An arginine stood just beyond a cluster of aspartates on the helical face of our target, an ATP-binding protein from Actinomycetes, or possibly one domain of it. Farther along the site lay a stretch of leucines, valines and alanines, edged with glutamates.

Here was the target: MTPQAAQAAVDSACRRLRLPTVRAVIDEAVKVAEREQLTSHGFLAELLLAECDDRDRRSTLRRVAAAGFPRQKWLGDFDF

And here was the starting antibody Fv: VH: QVQLVQSGAEVKKPGSSVKVSCKASGYLFGFQSMHWVRQAPGQGLEWMGWIYAYEDETQYNEKFKGRVTITADKSTSTAYMELSSLRSEDTAVYYCARLSSISSYWGQGTTVTVSS VL: DIQMTQSPSSLSASVGDRVTITCKASQNIGDRLAWYQQKPGKAPKSLISSASSLQSGVPSRFSGSGSGTDFTLTISSLQPEDFATYFCQQDYDFPLTFGQGTKVEIK

Backbone model:
Amino acid sequence: MTPQAAQAAVDSACRRLRLPTVRAVIDEAVKVAEREQLTSHGFLAELLLAECDDRDRRSTLRRVAAAGFPRQKWLGDFDF
Amino acid sequence: QVQLVQSGAEVKKPGSSVKVSCKASGYLFGFQSMHWVRQAPGQGLEWMGWIYAYEDETQYNEKFKGRVTITADKSTSTAYMELSSLRSEDTAVYYCARLSSISSYWGQGTTVTVSS
Amino acid sequence: DIQMTQSPSSLSASVGDRVTITCKASQNIGDRLAWYQQKPGKAPKSLISSASSLQSGVPSRFSGSGSGTDFTLTISSLQPEDFATYFCQQDYDFPLTFGQGTKVEIK
Repeated sequence: MTPQAAQAAVDSACRRLRLPTVRAVIDEAVKVAEREQLTSHGFLAELLLAECDDRDRRSTLRRVAAAGFPRQKWLGDFDF
Repeated sequence: QVQLVQSGAEVKKPGSSVKVSCKASGYLFGFQSMHWVRQAPGQGLEWMGWIYAYEDETQYNEKFKGRVTITADKSTSTAYMELSSLRSEDTAVYYCARLSSISSYWGQGTTVTVSS
Repeated sequence: DIQMTQSPSSLSASVGDRVTITCKASQNIGDRLAWYQQKPGKAPKSLISSASSLQSGVPSRFSGSGSGTDFTLTISSLQPEDFATYFCQQDYDFPLTFGQGTKVEIK
């Protein structure tokens, strides 16, 4: 798979799987992974942990604000 | 693997400031929240705040708001916590930590002693 | 702020004992509860996340249970290396808060 085909596949898969954080950070994250010389398994784990962290953080921020309304801009509610 | 290495111990006078560094290696720095937690001698753990460096977003414990500033430098994979207007009750070990629902990593701690 | 209250504050136990530590939250926090072990002069070490999920490399004698407001850490057969202070922590709401700790001492 070429680098361009891989990038397009990641973008499409992130939309379908509702991984907005991975989709947003992937290009910068690749550069950091190369700098830090991460293994392929380590890089994938760190990307998924970034998605989990963002969801947990946003969930807590929503509760602190006492706002109960859904997040209209997030992948789960938006049509891509 | 993931390492969080903090700057060395500091002795400070009341009214001064301290800036503790936390250098990360072996992971995607900036794409997960970095937390700062302190522990006074013989006491429990106290959360100070976090930074999400990718968006330069921070949250502080109201107890410290106005005295604590948390920053990050993505180019060096280093987080910083600065505590100003130091008091004797700020004597503690200060930790950086990556706290998550799946995995957590802690720095070795930085002892800050505030004395006359 | 969500208060986290641990019981007991300290306990004495022998090697091989079953040890149970409780943590009570001042409001429903679902399963947003972690357990940490700390030895003197050391950073905390994660044991349990999400109330019951054992962290990698943590011995299976450690287990967590509970949801809502009442949580339990159990050590099924206490070992010499388990003498430490244990903290619970919630991440349901900011500020993140910790229990006051439970010191487990050798009898």

Every structure and outcome here came from a computer prediction of the interface, and none from a laboratory measurement. Numbering ran sequentially along each chain. I will call the antibody's residues heavy or light, so any other residue is the target's. A script chose the mutations and made each trial on the running best.

## Trial 1: heavy Q32Y

We began in CDR-H1, where heavy Gln32 lay against Leu49, Ala50 and Asp53. After Q32Y, the binder showed parity in predicted affinity with the running best, which stayed in place. The tyrosine kept those contacts and added packing and hydrogen bonds with Glu46, while heavy Tyr27 let go of that glutamate. Gains and costs may have cancelled.

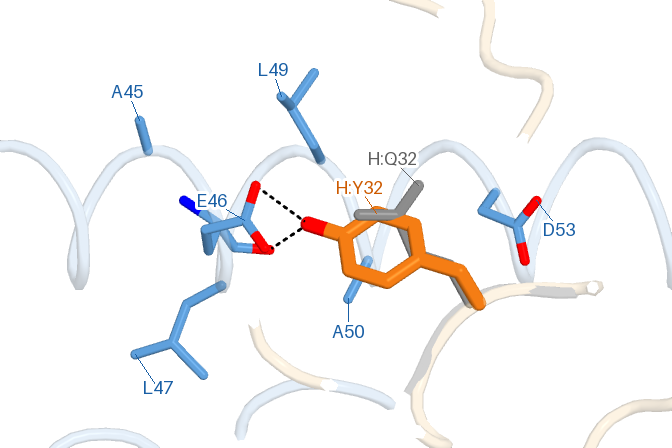
Heavy Q32Y with the target's Glu46, Leu49, Ala50 and Asp53, showing the old side chain in gray, the new in orange and the target in blue. Each close-up shows one of several predicted models, with close polar atoms joined by dashes; the text goes by what most predictions agree on, which may be fewer bonds.

## Trial 2: heavy Y54E

Heavy Tyr54, in CDR-H2, hydrogen-bonded to the backbone of Ala24 and rested on Val25 and Glu28. Y54E hurt predicted binding. The glutamate only grazed Glu28. It probably cost twice, by removing a well-seated ring and by bringing one acid near another.

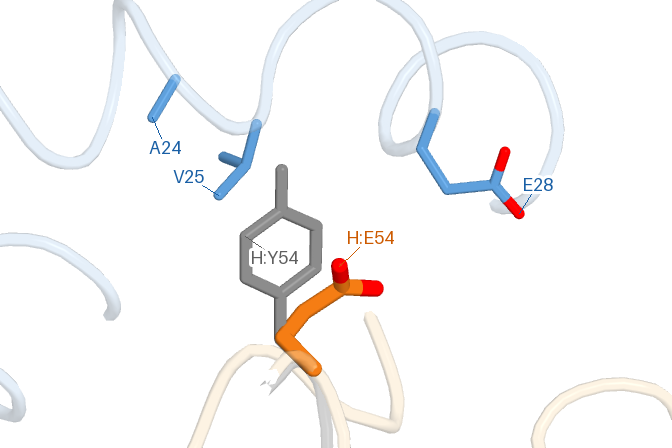
Heavy Y54E with the target's Ala24, Val25 and Glu28.

## Trial 3: heavy Y52Q

In the same loop, heavy Tyr52 leaned on our arginine, Arg57. Modelled binding after Y52Q was weaker. Glutamine still reached Arg57, and heavy Gln32 picked up a hydrogen bond to Glu46, but a flexible amide was apparently a poor substitute for tyrosine's hydroxyl-bearing ring.

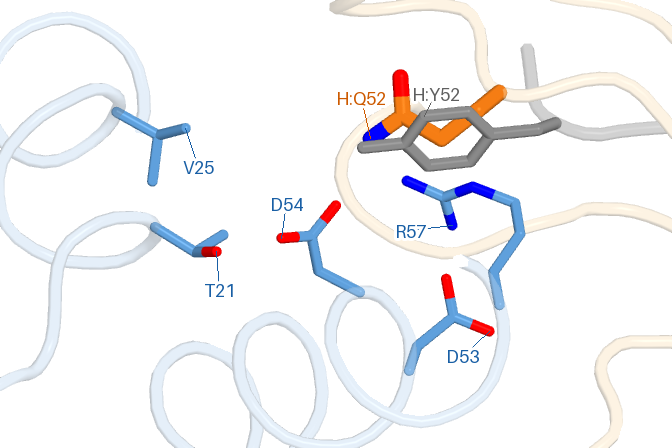
Heavy Y52Q with the target's Asp53, Asp54 and Arg57.

## Trial 4: heavy Q32F

Now back to heavy Gln32, over Leu49, Ala50 and Asp53. Following Q32F, predicted binding was enhanced, and this became the running best. Phenylalanine covered the same patch plus Glu46, although neighbouring residues gave up contacts with Glu46, Ala29 and Asp53. A ring plausibly suited the nonpolar leucine and alanine. Why had tyrosine only tied? Perhaps its hydroxyl cost as much to pull out of water as its hydrogen bonds returned.

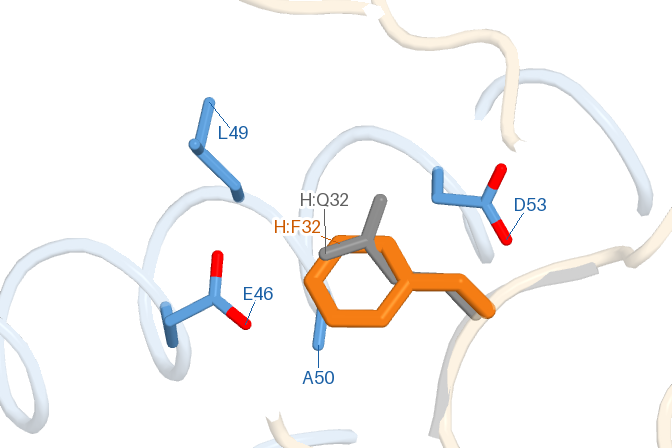
Heavy Q32F with the target's Glu46, Leu49, Ala50 and Asp53.

## Trial 5: heavy Y52I

Heavy Tyr52 still rested on Arg57. After Y52I, the binder showed a large loss in predicted affinity. Isoleucine touched the arginine too, but heavy Ser33 traded its hydrogen bond to Arg57 for one to Asp53, and heavy Lys74 lost its salt bridge to Glu28. A branched aliphatic side chain, with neither ring nor hydroxyl, may have unsettled the wider fit.

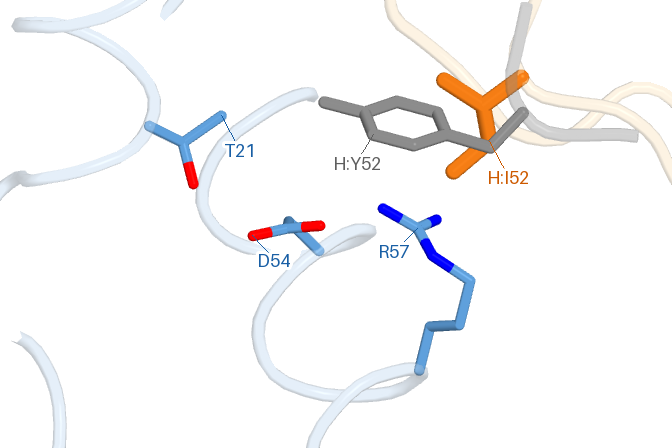
Heavy Y52I with the target's Thr21, Asp54 and Arg57.

## Trial 6: light F94L

Over in CDR-L3, light Phe94 sat against Thr60, Leu61 and Val64. F94L helped predicted binding and was carried forward. Leucine kept Thr60 and Val64. Meanwhile, heavy Glu55 and heavy Glu57 formed salt bridges with the target's Arg57, as heavy Ser33 lost its hydrogen bond there. The smaller side chain may have let the antibody settle into better charge pairing.

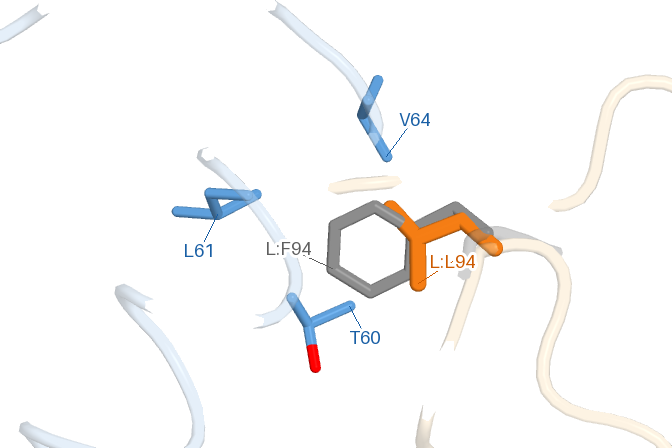
Light F94L with the target's Thr60, Leu61 and Val64.

## Trial 7: heavy S33D

By now heavy Ser33, in CDR-H1, only brushed Arg57. Computed binding after S33D was weaker. The aspartate packed against Arg57 and formed a salt bridge with it, but heavy Glu55 lost its own. One bridge had replaced another, possibly at the price of crowding negative charges together.

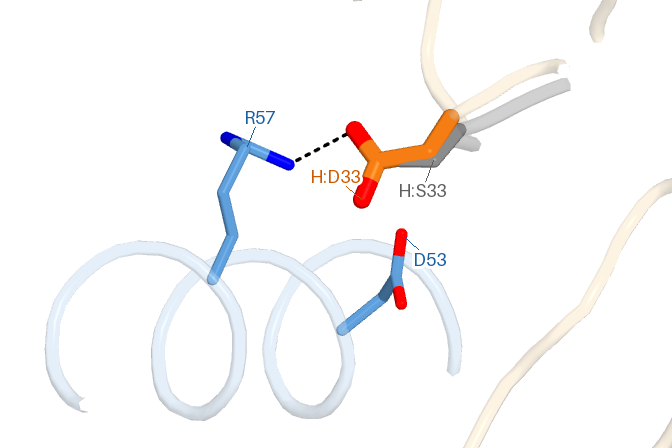
Heavy S33D with the target's Asp53 and Arg57.

## Trial 8: heavy Y52F

This mutation removed just the hydroxyl from heavy Tyr52, the ring lying on Arg57. Following Y52F, predicted binding was reduced. Phenylalanine kept the contact, so the contacts offered no explanation. Taken with glutamine and isoleucine, the result suggested that the whole tyrosine mattered, hydroxyl included.

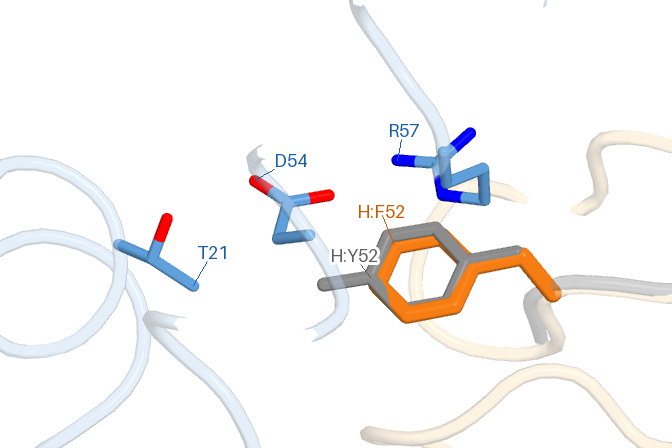
Heavy Y52F with the target's Thr21, Asp54 and Arg57.

## Trial 9: heavy I102T

Heavy Ile102, in CDR-H3, touched Leu49. After I102T, predicted affinity was about level with the running best, and isoleucine stayed. Threonine made the same contact, so a small branched side chain seemed sufficient.

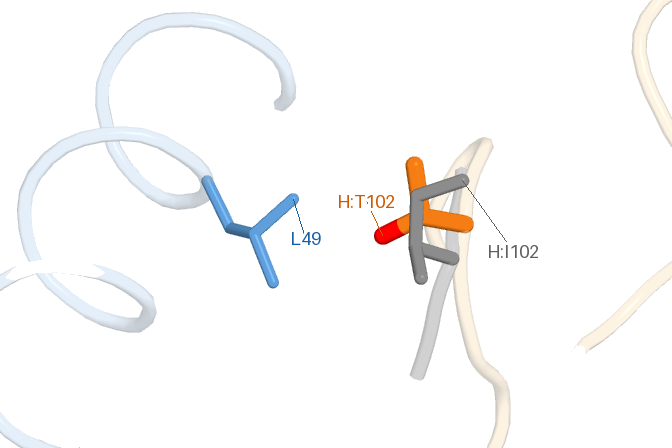
Heavy I102T with the target's Leu49.

## Trial 10: heavy G30Q + heavy S33D + light D93T + light L96F

Heavy Gly30 and light Leu96 had no lasting hold on the target. Heavy Ser33 brushed Arg57, and light Asp93 skimmed Thr60 and Val64. Together, these mutations helped predicted binding, and all were carried forward.

Heavy Gln30 hydrogen-bonded to Glu28, heavy Asp33 bridged to Arg57, and light Phe96 reached Thr60, while light Thr93 stayed at the margin. Light Arg32 gained a salt bridge to Asp56. Against that, heavy Glu55 lost its bridge and CDR-H1 released Leu47 and Val32 in places. No single mutation could take the credit. Remember that S33D alone had been unfavorable, so its partners either outweighed it or changed its effect.

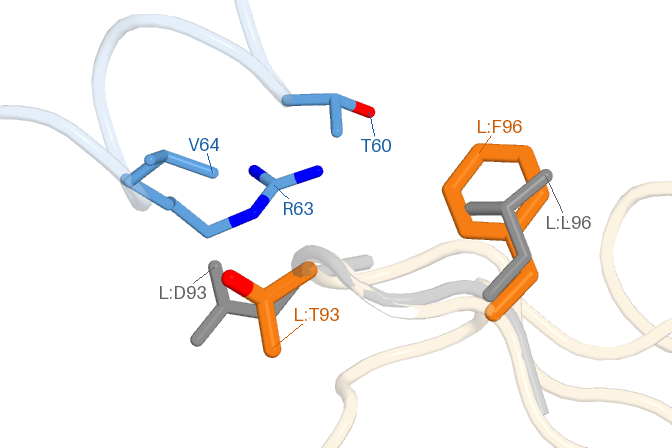
Light D93T + L96F with the target's Thr60, Arg63 and Val64.

## Trial 11: heavy F31A

Heavy Phe31, in CDR-H1, covered Val25, Glu28 and Ala29. Predicted binding after F31A was weaker. Alanine hardly reached the target. Heavy Leu28 shifted onto the vacated patch, leaving Ala33 and Leu38, and heavy Gly26 lost its backbone hydrogen bond to Glu36. The ring had probably both filled that patch and held the loop in position.

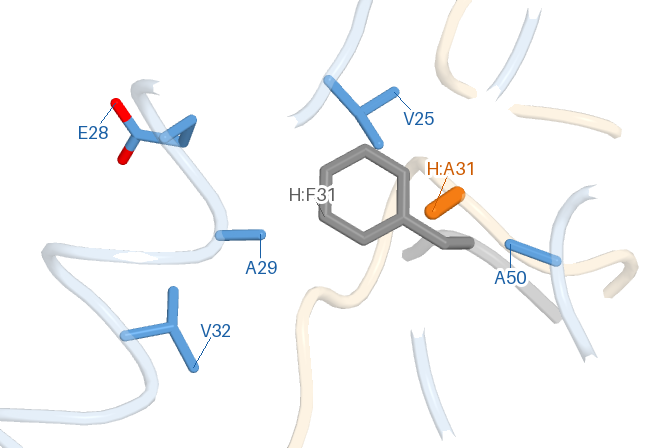
Heavy F31A with the target's Val25, Glu28, Ala29 and Ala50.

## Trial 12: heavy G26H + heavy F32N + heavy I102Y + light R32H

Heavy Gly26 bonded to Glu36 through its backbone, heavy Phe32 spanned Glu46, Leu49, Ala50 and Asp53, heavy Ile102 touched Leu49, and light Arg32 paired with Asp56. Following these mutations, modelled binding was reduced.

Heavy His26 and heavy Tyr102 kept their partners, but heavy Asn32 scarcely met its patch and light His32 made no salt bridge. Hydrogen bonds from heavy Ser101 to Asp53 and from light Asp91 to Thr60 also disappeared. The missing ring and charge were likely suspects, though neither was isolated here.

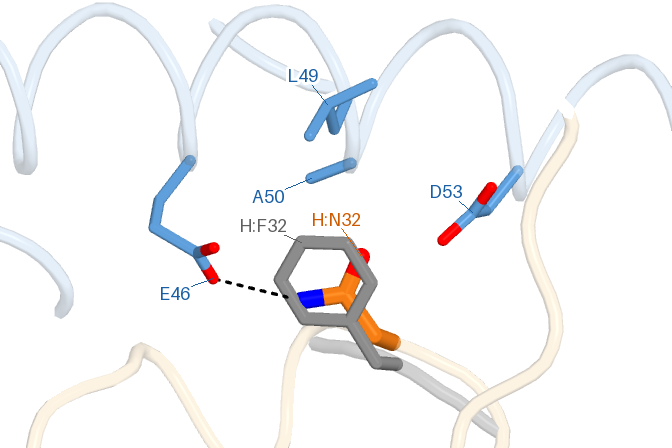
Heavy F32N with the target's Glu46, Leu49, Ala50 and Asp53.

## Trial 13: light F96S

Light Phe96, in CDR-L3, rested on Thr60. After F96S, the binder showed parity in predicted affinity, so the running best stood. Serine made no steady contact. Light Arg32 exchanged its salt bridge for packing and hydrogen bonds around Asp56 and Thr60, and heavy Ser101 lost a bond to Asp53. The ring's contact seemed dispensable.

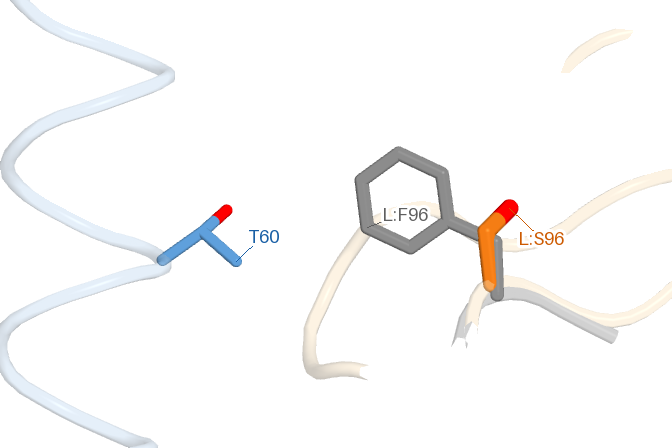
Light F96S with the target's Thr60.

## Trial 14: heavy G26Y + heavy L28N + heavy F31N + heavy E57W

Heavy Leu28 nestled among Val32, Ala33, Leu38, Phe43 and Glu46, with heavy Phe31 on Val25, Glu28 and Ala29. Heavy Gly26 bonded to Glu36, and heavy Glu57 grazed the target's Arg57 and Leu61. This combination badly hurt predicted binding.

The variant could not be placed reliably on the target, so there were no new contacts to read. Replacing hydrophobic anchors with small polar asparagines was a plausible cause, but the bulky additions could also have contributed.

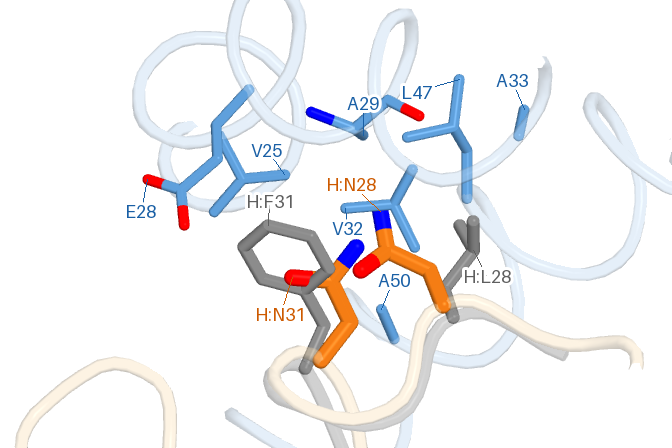
Heavy L28N + F31N, laid onto the earlier design's pose, with the target's Val25, Ala29, Val32, Ala33 and Leu47.

## Trial 15: heavy Y27H + heavy S101N + light Y92R + light L94F

Heavy Tyr27 skimmed the surface around Glu36, and heavy Ser101 hydrogen-bonded to Asp53. Light Tyr92 lay against Arg63, and light Leu94 against Thr60 and Val64. Computed binding after these mutations was weaker.

Heavy His27 remained peripheral, heavy Asn101 added a bond to Asp56, and light Phe94 regained Leu61. But light Arg92 put a positive charge beside Arg63, heavy Trp50 left Leu61, and light Asp91 lost its bond to Thr60. Repulsion and the reversal of F94L may both have counted.

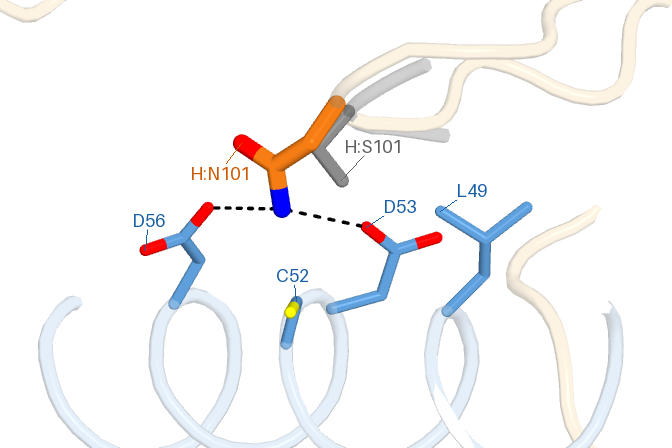
Heavy S101N with the target's Leu49, Cys52, Asp53 and Asp56.

## Trial 16: light F96L

Here light Phe96, on Thr60, went back to its original leucine. Following F96L, predicted binding was essentially unaltered, and phenylalanine stayed. The Thr60 contact vanished with no other change. Since serine had also tied, this position probably contributed little to the gain in trial 10.

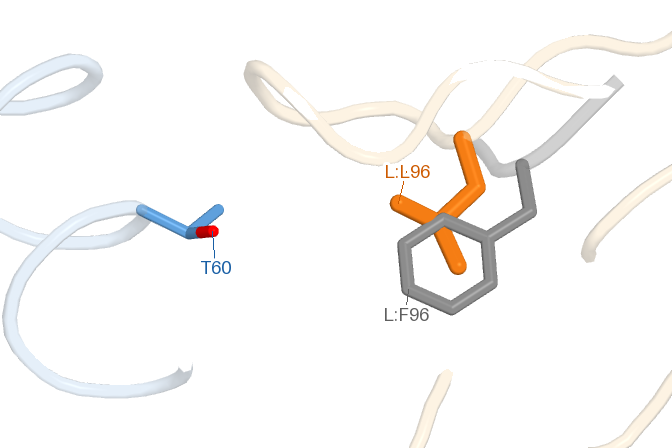
Light F96L with the target's Thr60.

## Trial 17: heavy F32T

Heavy Phe32 lay across Glu46, Leu49, Ala50 and Asp53. After F32T, the binder showed a loss in predicted affinity. Threonine only just reached Asp53, and heavy Ser101 lost its hydrogen bonds to that aspartate. New packing by heavy Tyr27 and heavy Trp50 did not make up for it. The ring apparently supplied coverage and supported the neighbouring polar contacts.

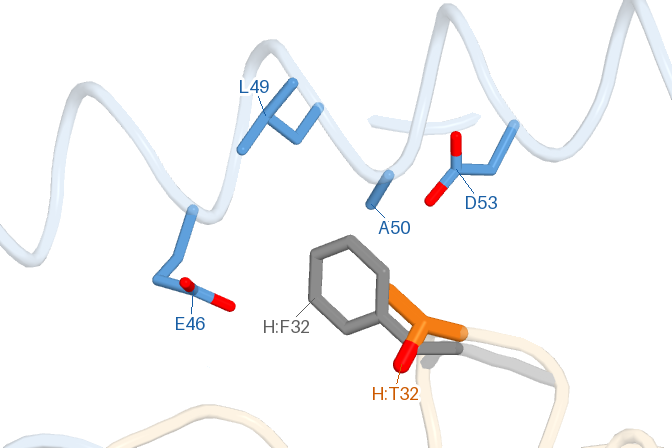
Heavy F32T with the target's Glu46, Leu49, Ala50 and Asp53.

## What the target asked for

The overall best came from trial 10 and carried heavy G30Q + Q32F + S33D and light D93T + F94L + L96F. It was predicted to bind far better than the start, with a confidently modelled interface.

Its sequence was: VH: QVQLVQSGAEVKKPGSSVKVSCKASGYLFQFFDMHWVRQAPGQGLEWMGWIYAYEDETQYNEKFKGRVTITADKSTSTAYMELSSLRSEDTAVYYCARLSSISSYWGQGTTVTVSS VL: DIQMTQSPSSLSASVGDRVTITCKASQNIGDRLAWYQQKPGKAPKSLISSASSLQSGVPSRFSGSGSGTDFTLTISSLQPEDFATYFCQQDYTLPFTFGQGTKVEIK

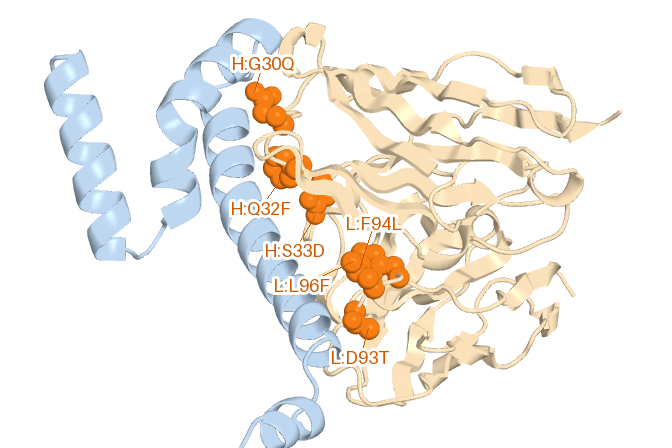
The final complex, with the target in pale blue, the binder in pale orange and the side chains that differ from the start as orange spheres.

So what should you take away? The predictions favored a hydrophobic CDR-H1, with heavy Phe31 over Val25 and Ala29 and heavy Phe32 over Leu49 and Ala50. Heavy Leu28 sat in the hollow by Leu38 and Phe43, though it was never changed alone. In CDR-H2 they favored tyrosines, at heavy 52 against Arg57 and at heavy 54 against Val25 and Glu28. At light 94, leucine was preferred to phenylalanine.

Around that core, the best model paired heavy Arg98 with Glu46, light Arg32 with Asp56 and heavy Asp33 with Arg57, while heavy Ser100 and Ser101 hydrogen-bonded to Asp53. Light 96 and heavy 102 tolerated the smaller side chains tried.

The predictions argued against shrinking the CDR-H1 rings, replacing either of those tyrosines, putting an acid beside Glu28 and, less certainly, putting a positive charge beside Arg63. Above all, they favored keeping the nonpolar patches covered, since an added hydrogen bond or salt bridge did not by itself guarantee a better design.